Engineer: This site on a zinc ribbon domain-containing protein from Actinomycetes mixes hydrophobic side chains with charged ones and exposed backbone. How does a nanobody cover the greasy parts while satisfying the polar ones?

The target is: MAERGRSYRYVGPIELKAAVRPGDGGRRIGSAADFDGWITEQSAAELAEPFTFVVGMGGVLRLAPRRSEHVACAGGDMVRSAGEISFMREADRWTVSEVSNQSTGYCPDVTSRAEVARALDAAELQRPSGFTHEVVFRRCPDCQERNIVREDDFVCVFCGSDLPAAWNVDPTT

The starting nanobody is: QLQLVESGGGLVQAGGSMRLSCAASRNIIGYMMGWHRQAPGKQRELVAKIDGGDTDYADSVKGRFTISRDNTKNTVYLQMNSLKVEDTAVYYCAAANPRYLEAYWGQGTQVTVSS

Predicted starting complex, target first:
Amino acid sequence: MAERGRSYRYVGPIELKAAVRPGDGGRRIGSAADFDGWITEQSAAELAEPFTFVVGMGGVLRLAPRRSEHVACAGGDMVRSAGEISFMREADRWTVSEVSNQSTGYCPDVTSRAEVARALDAAELQRPSGFTHEVVFRRCPDCQERNIVREDDFVCVFCGSDLPAAWNVDPTT
Amino acid sequence: QLQLVESGGGLVQAGGSMRLSCAASRNIIGYMMGWHRQAPGKQRELVAKIDGGDTDYADSVKGRFTISRDNTKNTVYLQMNSLKVEDTAVYYCAAANPRYLEAYWGQGTQVTVSS
């Protein structure tokens, strides 16, 4: 089940999804050639900051400028993962220096790292073995508020109820 | 980015009173503010919360504890009256904004109630 890649639907503010327009999707990076073309378009200032990424339902990485909404980067669609990503030039090539699942709009589980790894490998990028920064998302079953779990404290910050041990953010999946 | 510093804890005899303060490093308007506590060997539990003008309390402290906030001082208070030995815990201040999944915690302050 987890190896087939869980799908994540948008669970953030509805107005942000409603604002997504045709053509808003992030830049598709399905190959080394796609990445080489994209990276030459980025300024030094842009490269000094993390980019917004999603992995689309087809397993392809999409990149957008920092502070872009993940839902806009995804073109309003479901995703296999979402987060932030940084690149570093080492000698004569680019590598992924940091990558996280930090997307409050999609709240992807840490297990989505496998989808990210596959998407980055398709672009022939050297990468960490998984997320360099992991975010644990849970929905409180009592008050329905989404939480980021800190330091293994599975307690809802809003109402104090226990948070589940397994990912449960979207109740329909 | 939001830093929370608790103060006011210490040793108090059962039946006594104590006031905890939580100073925030910037504006707390728009945040739900709360006090949680963790007794030895127990999970952290919500004690009191304040969201706008609405307050809510754990059953074990209703009528004894009062949460309040002063937005001009970026400070939240927990007034604790009629203290019991069972109130002994580390008390943590929390600030949360559910729209952006922001949550911040203080370092905690020890409250010890002696019989």
């Amino acid at each position: 089940m987890a190896e087939r890649g869980r799908s994540y639907r948008y669970v953030g503010p509805i107005e942000l999804k409603a604002a997504v327009r045709p053509g808003d999707g992030g830049r598709r990076i399905g190959s080394a050639a796609d990445f080489d073309g994209w990276i030459t378009e980025q300024s030094a200032a842009e490269l000094a900051e993390p980019f917004t990424f999603v992995v689309g339902m087809g397993g392809v990485l999409r990149l957008a400028p920092r502070r872009s909404e993940h839902v806009a980067c995804a073109g309003g669609d479901m995703v296999r993962s979402a987060g932030e990503i940084s690149f570093m030039r080492e000698a004569d090539r680019w590598t992924v220096s940091e990558v996280s699942n930090q997307s409050t709009g999609y709240c992807p589980d840490v297990t989505s790292r496998a989808e990210v790894a596959r998407a980055l490998d398709a672009a022939e990028l050297q990468r960490p073995s998984g997320f360099t920064h992991e975010v644990v998302f849970r929905r409180c079953p009592d008050c329905q508020e989404r939480n980021i779990v800190r330091e293994d404290d599975f307690v809802c910050v809003f109402c104090g109820s226990d948070l589940p041990a397994a990912w449960n953010v979207d109740p329909t999946t | 980015q939001l830093q929370l510093v608790e103060s006011g804890g210490g040793l108090v005899q059962a039946g006594g009173s104590m006031r905890l303060s939580c100073a925030a490093s910037r504006n707390i308007i728009g945040y739900m503010m709360g006090w949680h506590r963790q007794a030895p060997g127990k999970q952290r539990e919500l004690v009191a919360k304040i969201d706008g003008g609405d307050t809510d309390y754990a059953d074990s402290v209703k009528g004894r504890f009062t949460i309040s906030r002063d937005n001009t001082k970026n400070t939240v208070y927990l007034q604790m009256n009629s203290l019991k030995v069972e109130d002994t815990a580390v008390y943590y201040c929390a600030a949360a904004n559910p729209r952006y999944l922001e949550a911040y915690w203080g370092q905690g302050t020890q409250v010890t109630v002696s019989s």

Analyst: All structures and binding effects here are computed from a predicted interface, not measured. Numbering is sequential along each chain, with no antibody scheme.

Engineer: The first trial is P98R in CDR3, where the proline rests against target F158.

Analyst: It is predicted to improve binding and becomes the template, the design that further substitutions build on. R98 keeps that contact and adds packing and a salt bridge with target E145, which probably explains the gain.

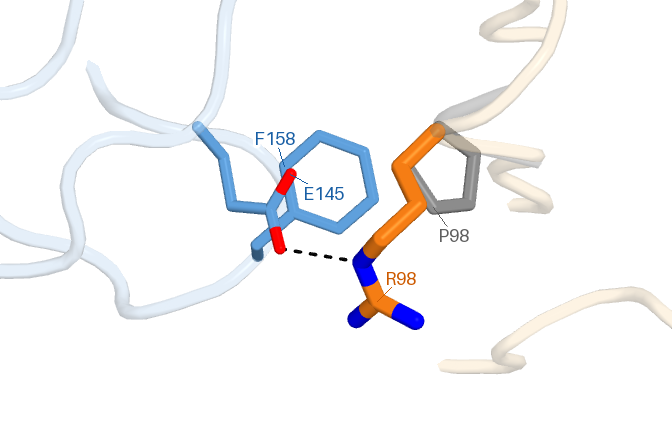
P98R beside target E145 and F158, with the old side chain gray, the new one orange and target residues blue. Each close-up shows one of several predicted models, with close polar atoms joined by dashes; some don't hold up in repeat predictions, and the text doesn't count them.

Engineer: What about A94S? This CDR3 alanine only grazes target V157.

Analyst: Predicted binding is about the same, so the template stays. Serine makes the same marginal contact.

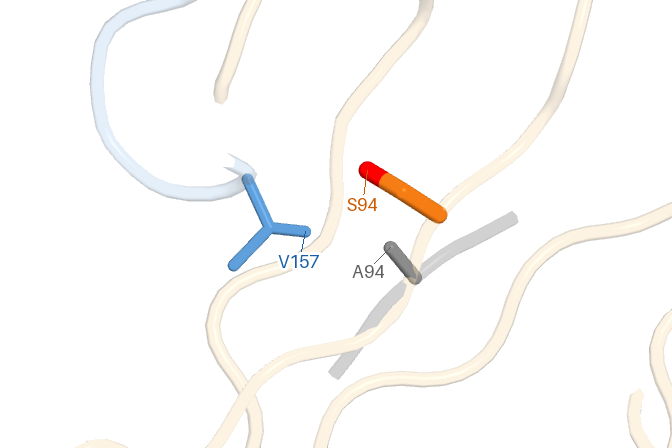
A94S beside target V157.

Engineer: Y100E and L101Q come together in CDR3. The tyrosine brushes target T104, while the leucine lies against target T104, F137, R146 and I148.

Analyst: The pair is predicted to impair binding greatly, with no reliable placement of the nanobody. Losing hydrophobic packing may contribute, but neither substitution is isolated.

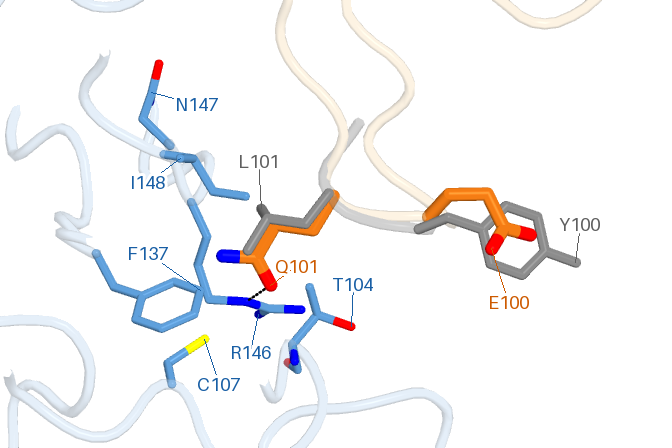
Y100E and L101Q near target T104, F137, R146 and I148.

Engineer: And L101F with M32N, which replaces a CDR1 methionine touching target F158?

Analyst: This is predicted to bind far more weakly. No dependable binding geometry emerges, and with two packing residues changed, either could be responsible.

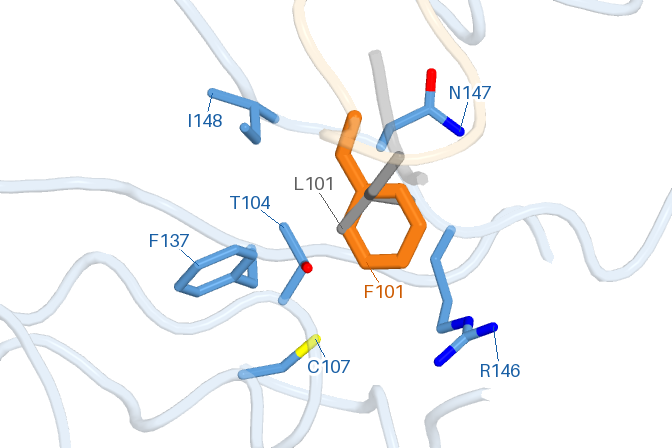
L101F near target T104, F137, R146 and I148.

Engineer: What does L101Y do alone at that leucine's patch?

Analyst: It is predicted to impair binding. Tyrosine hydrogen bonds to the target V11 backbone and contacts target T104, C107 and R146, but gives up F137 and I148. The ring apparently fits less well despite the added bond.

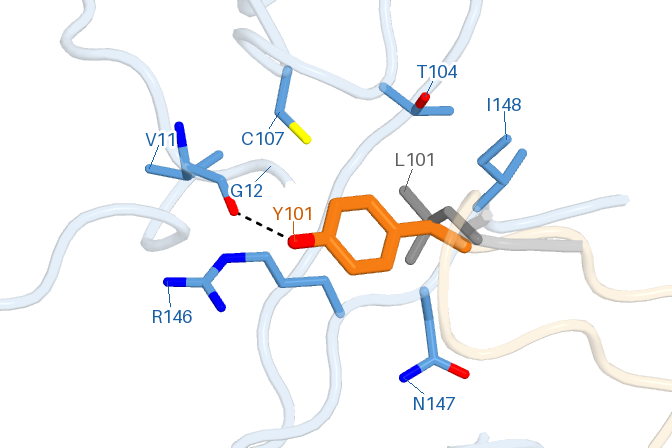
L101Y among target V11, T104, C107 and R146.

Engineer: L101G removes the leucine side chain, alongside D51E in CDR2, where the aspartate has no consistent target contact.

Analyst: The pair is predicted to stabilize the complex, and both enter the template. E51 still lacks a steady partner, and G101 only skims the target. However, binder R98 gains a backbone hydrogen bond to target R146, while binder M32 packs against target V157 and binder H36 bonds to its backbone. Glycine may let the loop settle differently, though its effect is not separated from that of D51E.

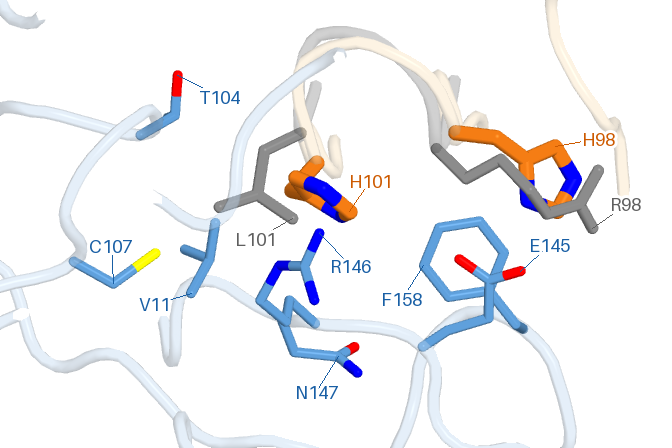
L101H and R98H near target T104, E145, R146 and F158.

Engineer: Does that order skip a trial?

Analyst: One comes just before the glycine pair, on the template that still has leucine: R98H with L101H, replacing the arginine bridged to target E145 and the leucine against target F137. It is predicted to destabilize the complex severely and is not kept. Without a trustworthy pose, contacts cannot explain it. The template now carries P98R, D51E and L101G.

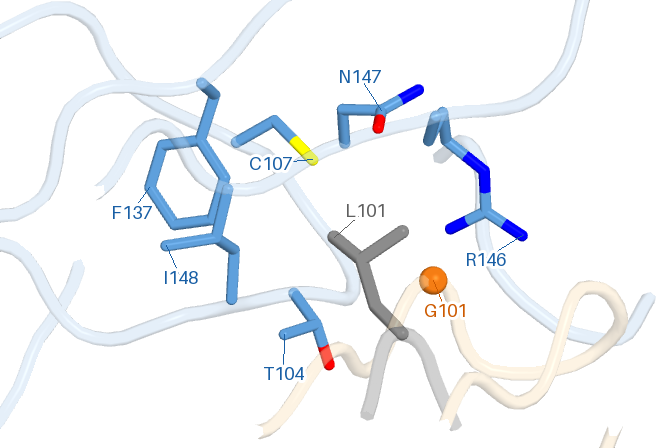
L101G near target T104, R146 and I148.

Engineer: Then comes G101I, where glycine lightly touches target T104, R146 and I148.

Analyst: It is predicted to bind more weakly. Isoleucine packs against target T104 and R146, but binder R98 and R99 both lose their backbone hydrogen bonds to R146. The new packing seems a poor trade for them.

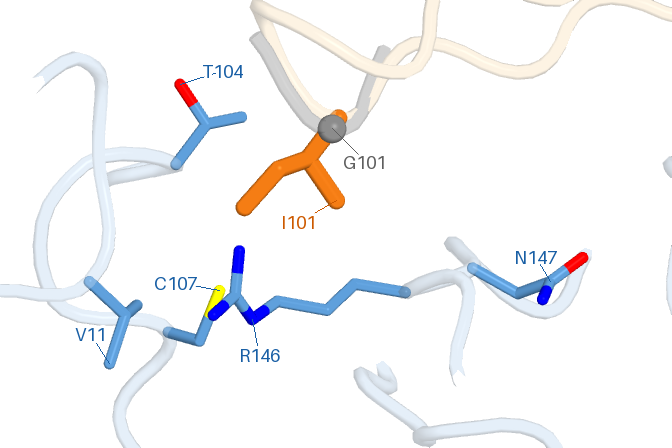
G101I beside target T104 and R146.

Engineer: What about G101W with K49F? That CDR2 lysine hydrogen bonds to the backbone of target F158.

Analyst: Together they are predicted to impair binding severely, leaving the pose uncertain. Phenylalanine cannot donate lysine's bond, and tryptophan may crowd the loop, but their shares are unknown.

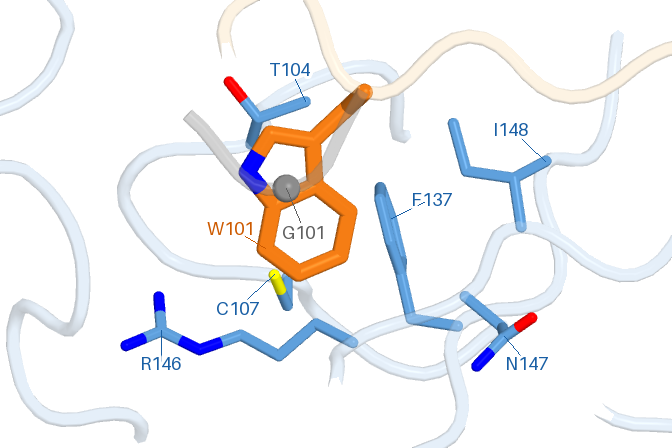
G101W near target T104, F137, R146 and I148.

Engineer: A94P and A103Q change two CDR3 alanines. Both graze target V157, and the second also grazes target I148.

Analyst: This design is predicted to bind more tightly and becomes the template. P94 now packs against target V157, and Q103 against target I148 and V157. Fuller coverage of these hydrophobic side chains likely helps, though the credit belongs to the pair.

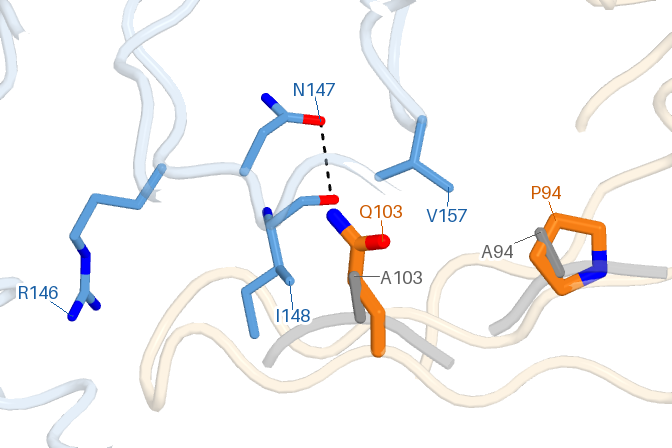
A94P and A103Q beside target I148 and V157.

Engineer: Next is Q103M, at that glutamine, with R98F. The arginine touches target F158, pairs with E145 and bonds through its backbone to R146.

Analyst: The combination is predicted to destabilize the complex greatly, and no convincing pose results. Phenylalanine cannot form the salt bridge, but the methionine may matter too.

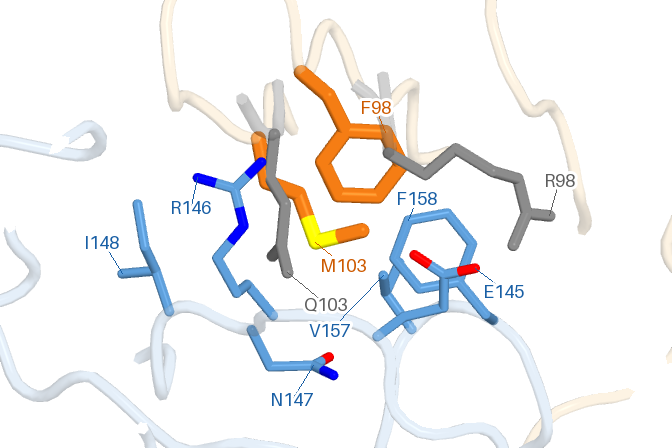
R98F and Q103M laid onto the earlier design's pose, near target E145, I148, V157 and F158.

Engineer: R98P and G101L restore two starting residues, replacing that arginine and the lightly touching glycine.

Analyst: Predicted binding is essentially unchanged, and the template stays. P98 lacks the salt bridge but keeps the packing and the backbone bond to target R146. L101 contacts target T104, F137, R146, N147 and I148, possibly offsetting the lost charge pair. So neither arginine nor glycine is indispensable.

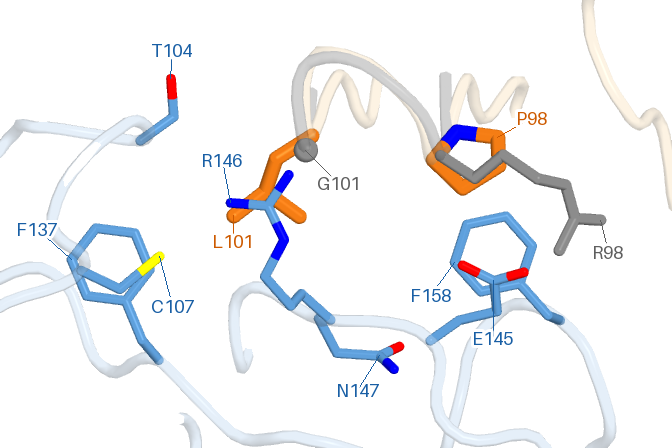
R98P and G101L near target T104, F137, E145, R146 and F158.

Engineer: And G101Q, where glycine skims target T104, R146 and I148?

Analyst: It is predicted to impair binding. Glutamine touches target T104 and hydrogen bonds to R146, yet binder R98 and R99 lose their backbone bonds to that residue. As with isoleucine, the side chain appears to disturb its neighbors.

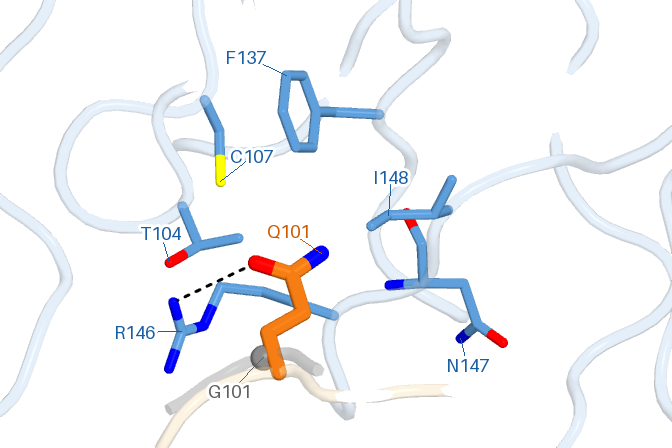
G101Q beside target T104 and R146.

Engineer: R98T replaces the salt-bridging arginine, together with Y100G. In this template, the tyrosine lies against target P13 and makes a backbone hydrogen bond to target T104.

Analyst: The variant is predicted to bind far more weakly. T98 keeps the packing but loses the salt bridge and the bond to target R146. G100 retains its backbone bond, while neither it nor binder R99 packs against target P13. These losses probably add up.

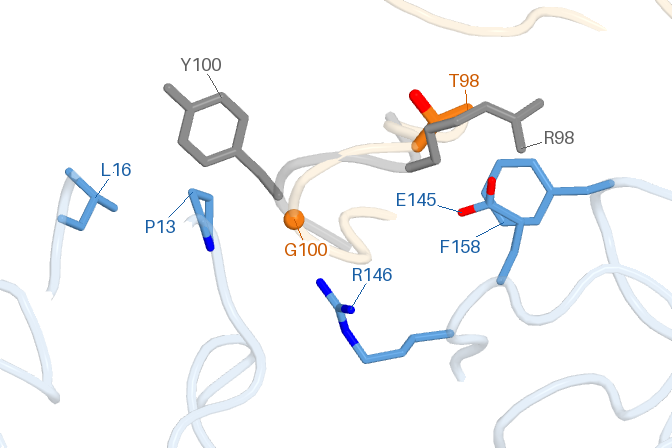
R98T and Y100G near target P13, E145, R146 and F158.

Engineer: What about M32Y? The methionine now contacts target V157 and F158.

Analyst: It is predicted to impair binding greatly. Tyrosine hydrogen bonds to the backbone of both, but binder positions 32 and 96 stop packing against target V157, and binder R98 loses its bond to target R146. A flexible, nonpolar side chain seems better suited here.

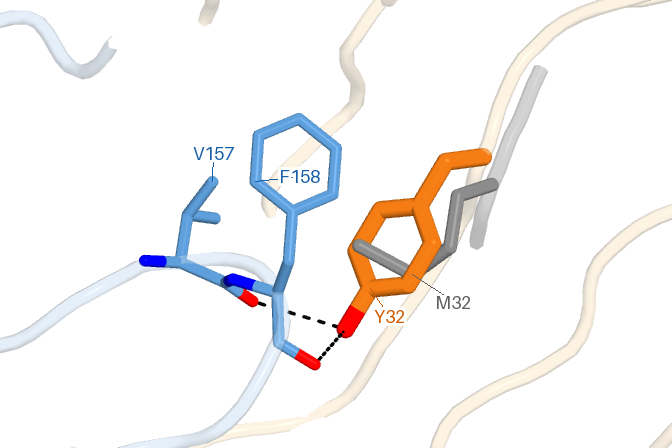
M32Y beside target V157 and F158.

Engineer: R98L and Y100F change the arginine at target E145 and the tyrosine at target P13.

Analyst: They are predicted to destabilize the complex severely. The nanobody shifts, with L98 against target R146 and I148 and its backbone bonded to target T104, while the F100 backbone bonds to target Q102. Losing the arginine's anchoring may permit this, but the substitutions are not separated.

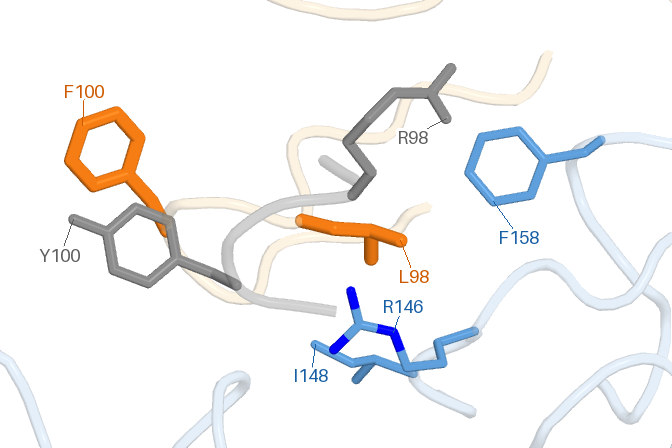
R98L and Y100F, with the old binder laid onto the new pose, near target R146, I148 and F158.

Engineer: And R98Y alone, at the arginine's contacts with target E145, R146 and F158?

Analyst: It is predicted to bind much more weakly. Tyrosine preserves the packing and backbone bond, which points to the missing salt bridge. Since proline is tolerated alongside L101, ring bulk or loop context may also matter.

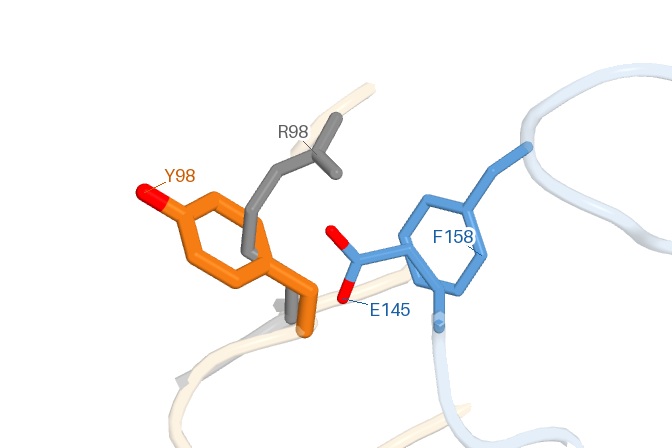
R98Y beside target E145 and F158.

Engineer: Which design comes out best overall?

Analyst: The template with D51E, A94P, P98R, L101G and A103Q. It is predicted to bind far more tightly than the start, with a confidently modelled interface.

Its sequence is: QLQLVESGGGLVQAGGSMRLSCAASRNIIGYMMGWHRQAPGKQRELVAKIEGGDTDYADSVKGRFTISRDNTKNTVYLQMNSLKVEDTAVYYCPAANRRYGEQYWGQGTQVTVSS

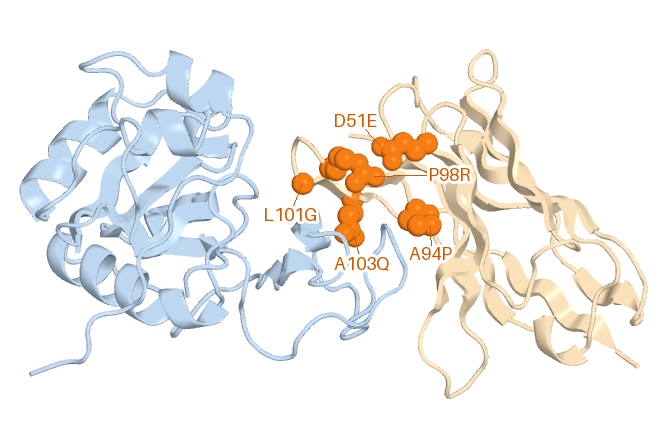
The whole final complex, with the target pale blue, the binder pale orange and side chains that differ from the start as orange spheres.

Engineer: So what does this target want from a binder?

Analyst: The predictions favor close packing around target V157 and F158, supplied by binder M32, P94, A96, Q103 and W105, with binder H36 and K49 hydrogen bonding to the backbone there. Around that core they favor arginines facing carboxylates: binder R98 with target E145, R99 with target E15, and R44 with target D153, although only the first is varied.

They also favor a CDR3 whose backbone bonds to target R146 and T104, with binder Y100 against target P13. Binder position 101 suits glycine, or leucine when paired with P98. The choices to avoid are isoleucine, glutamine or tyrosine at 101, and tyrosine at 32 or 98. A new hydrogen bond is not expected to help when it costs established packing or backbone bonds.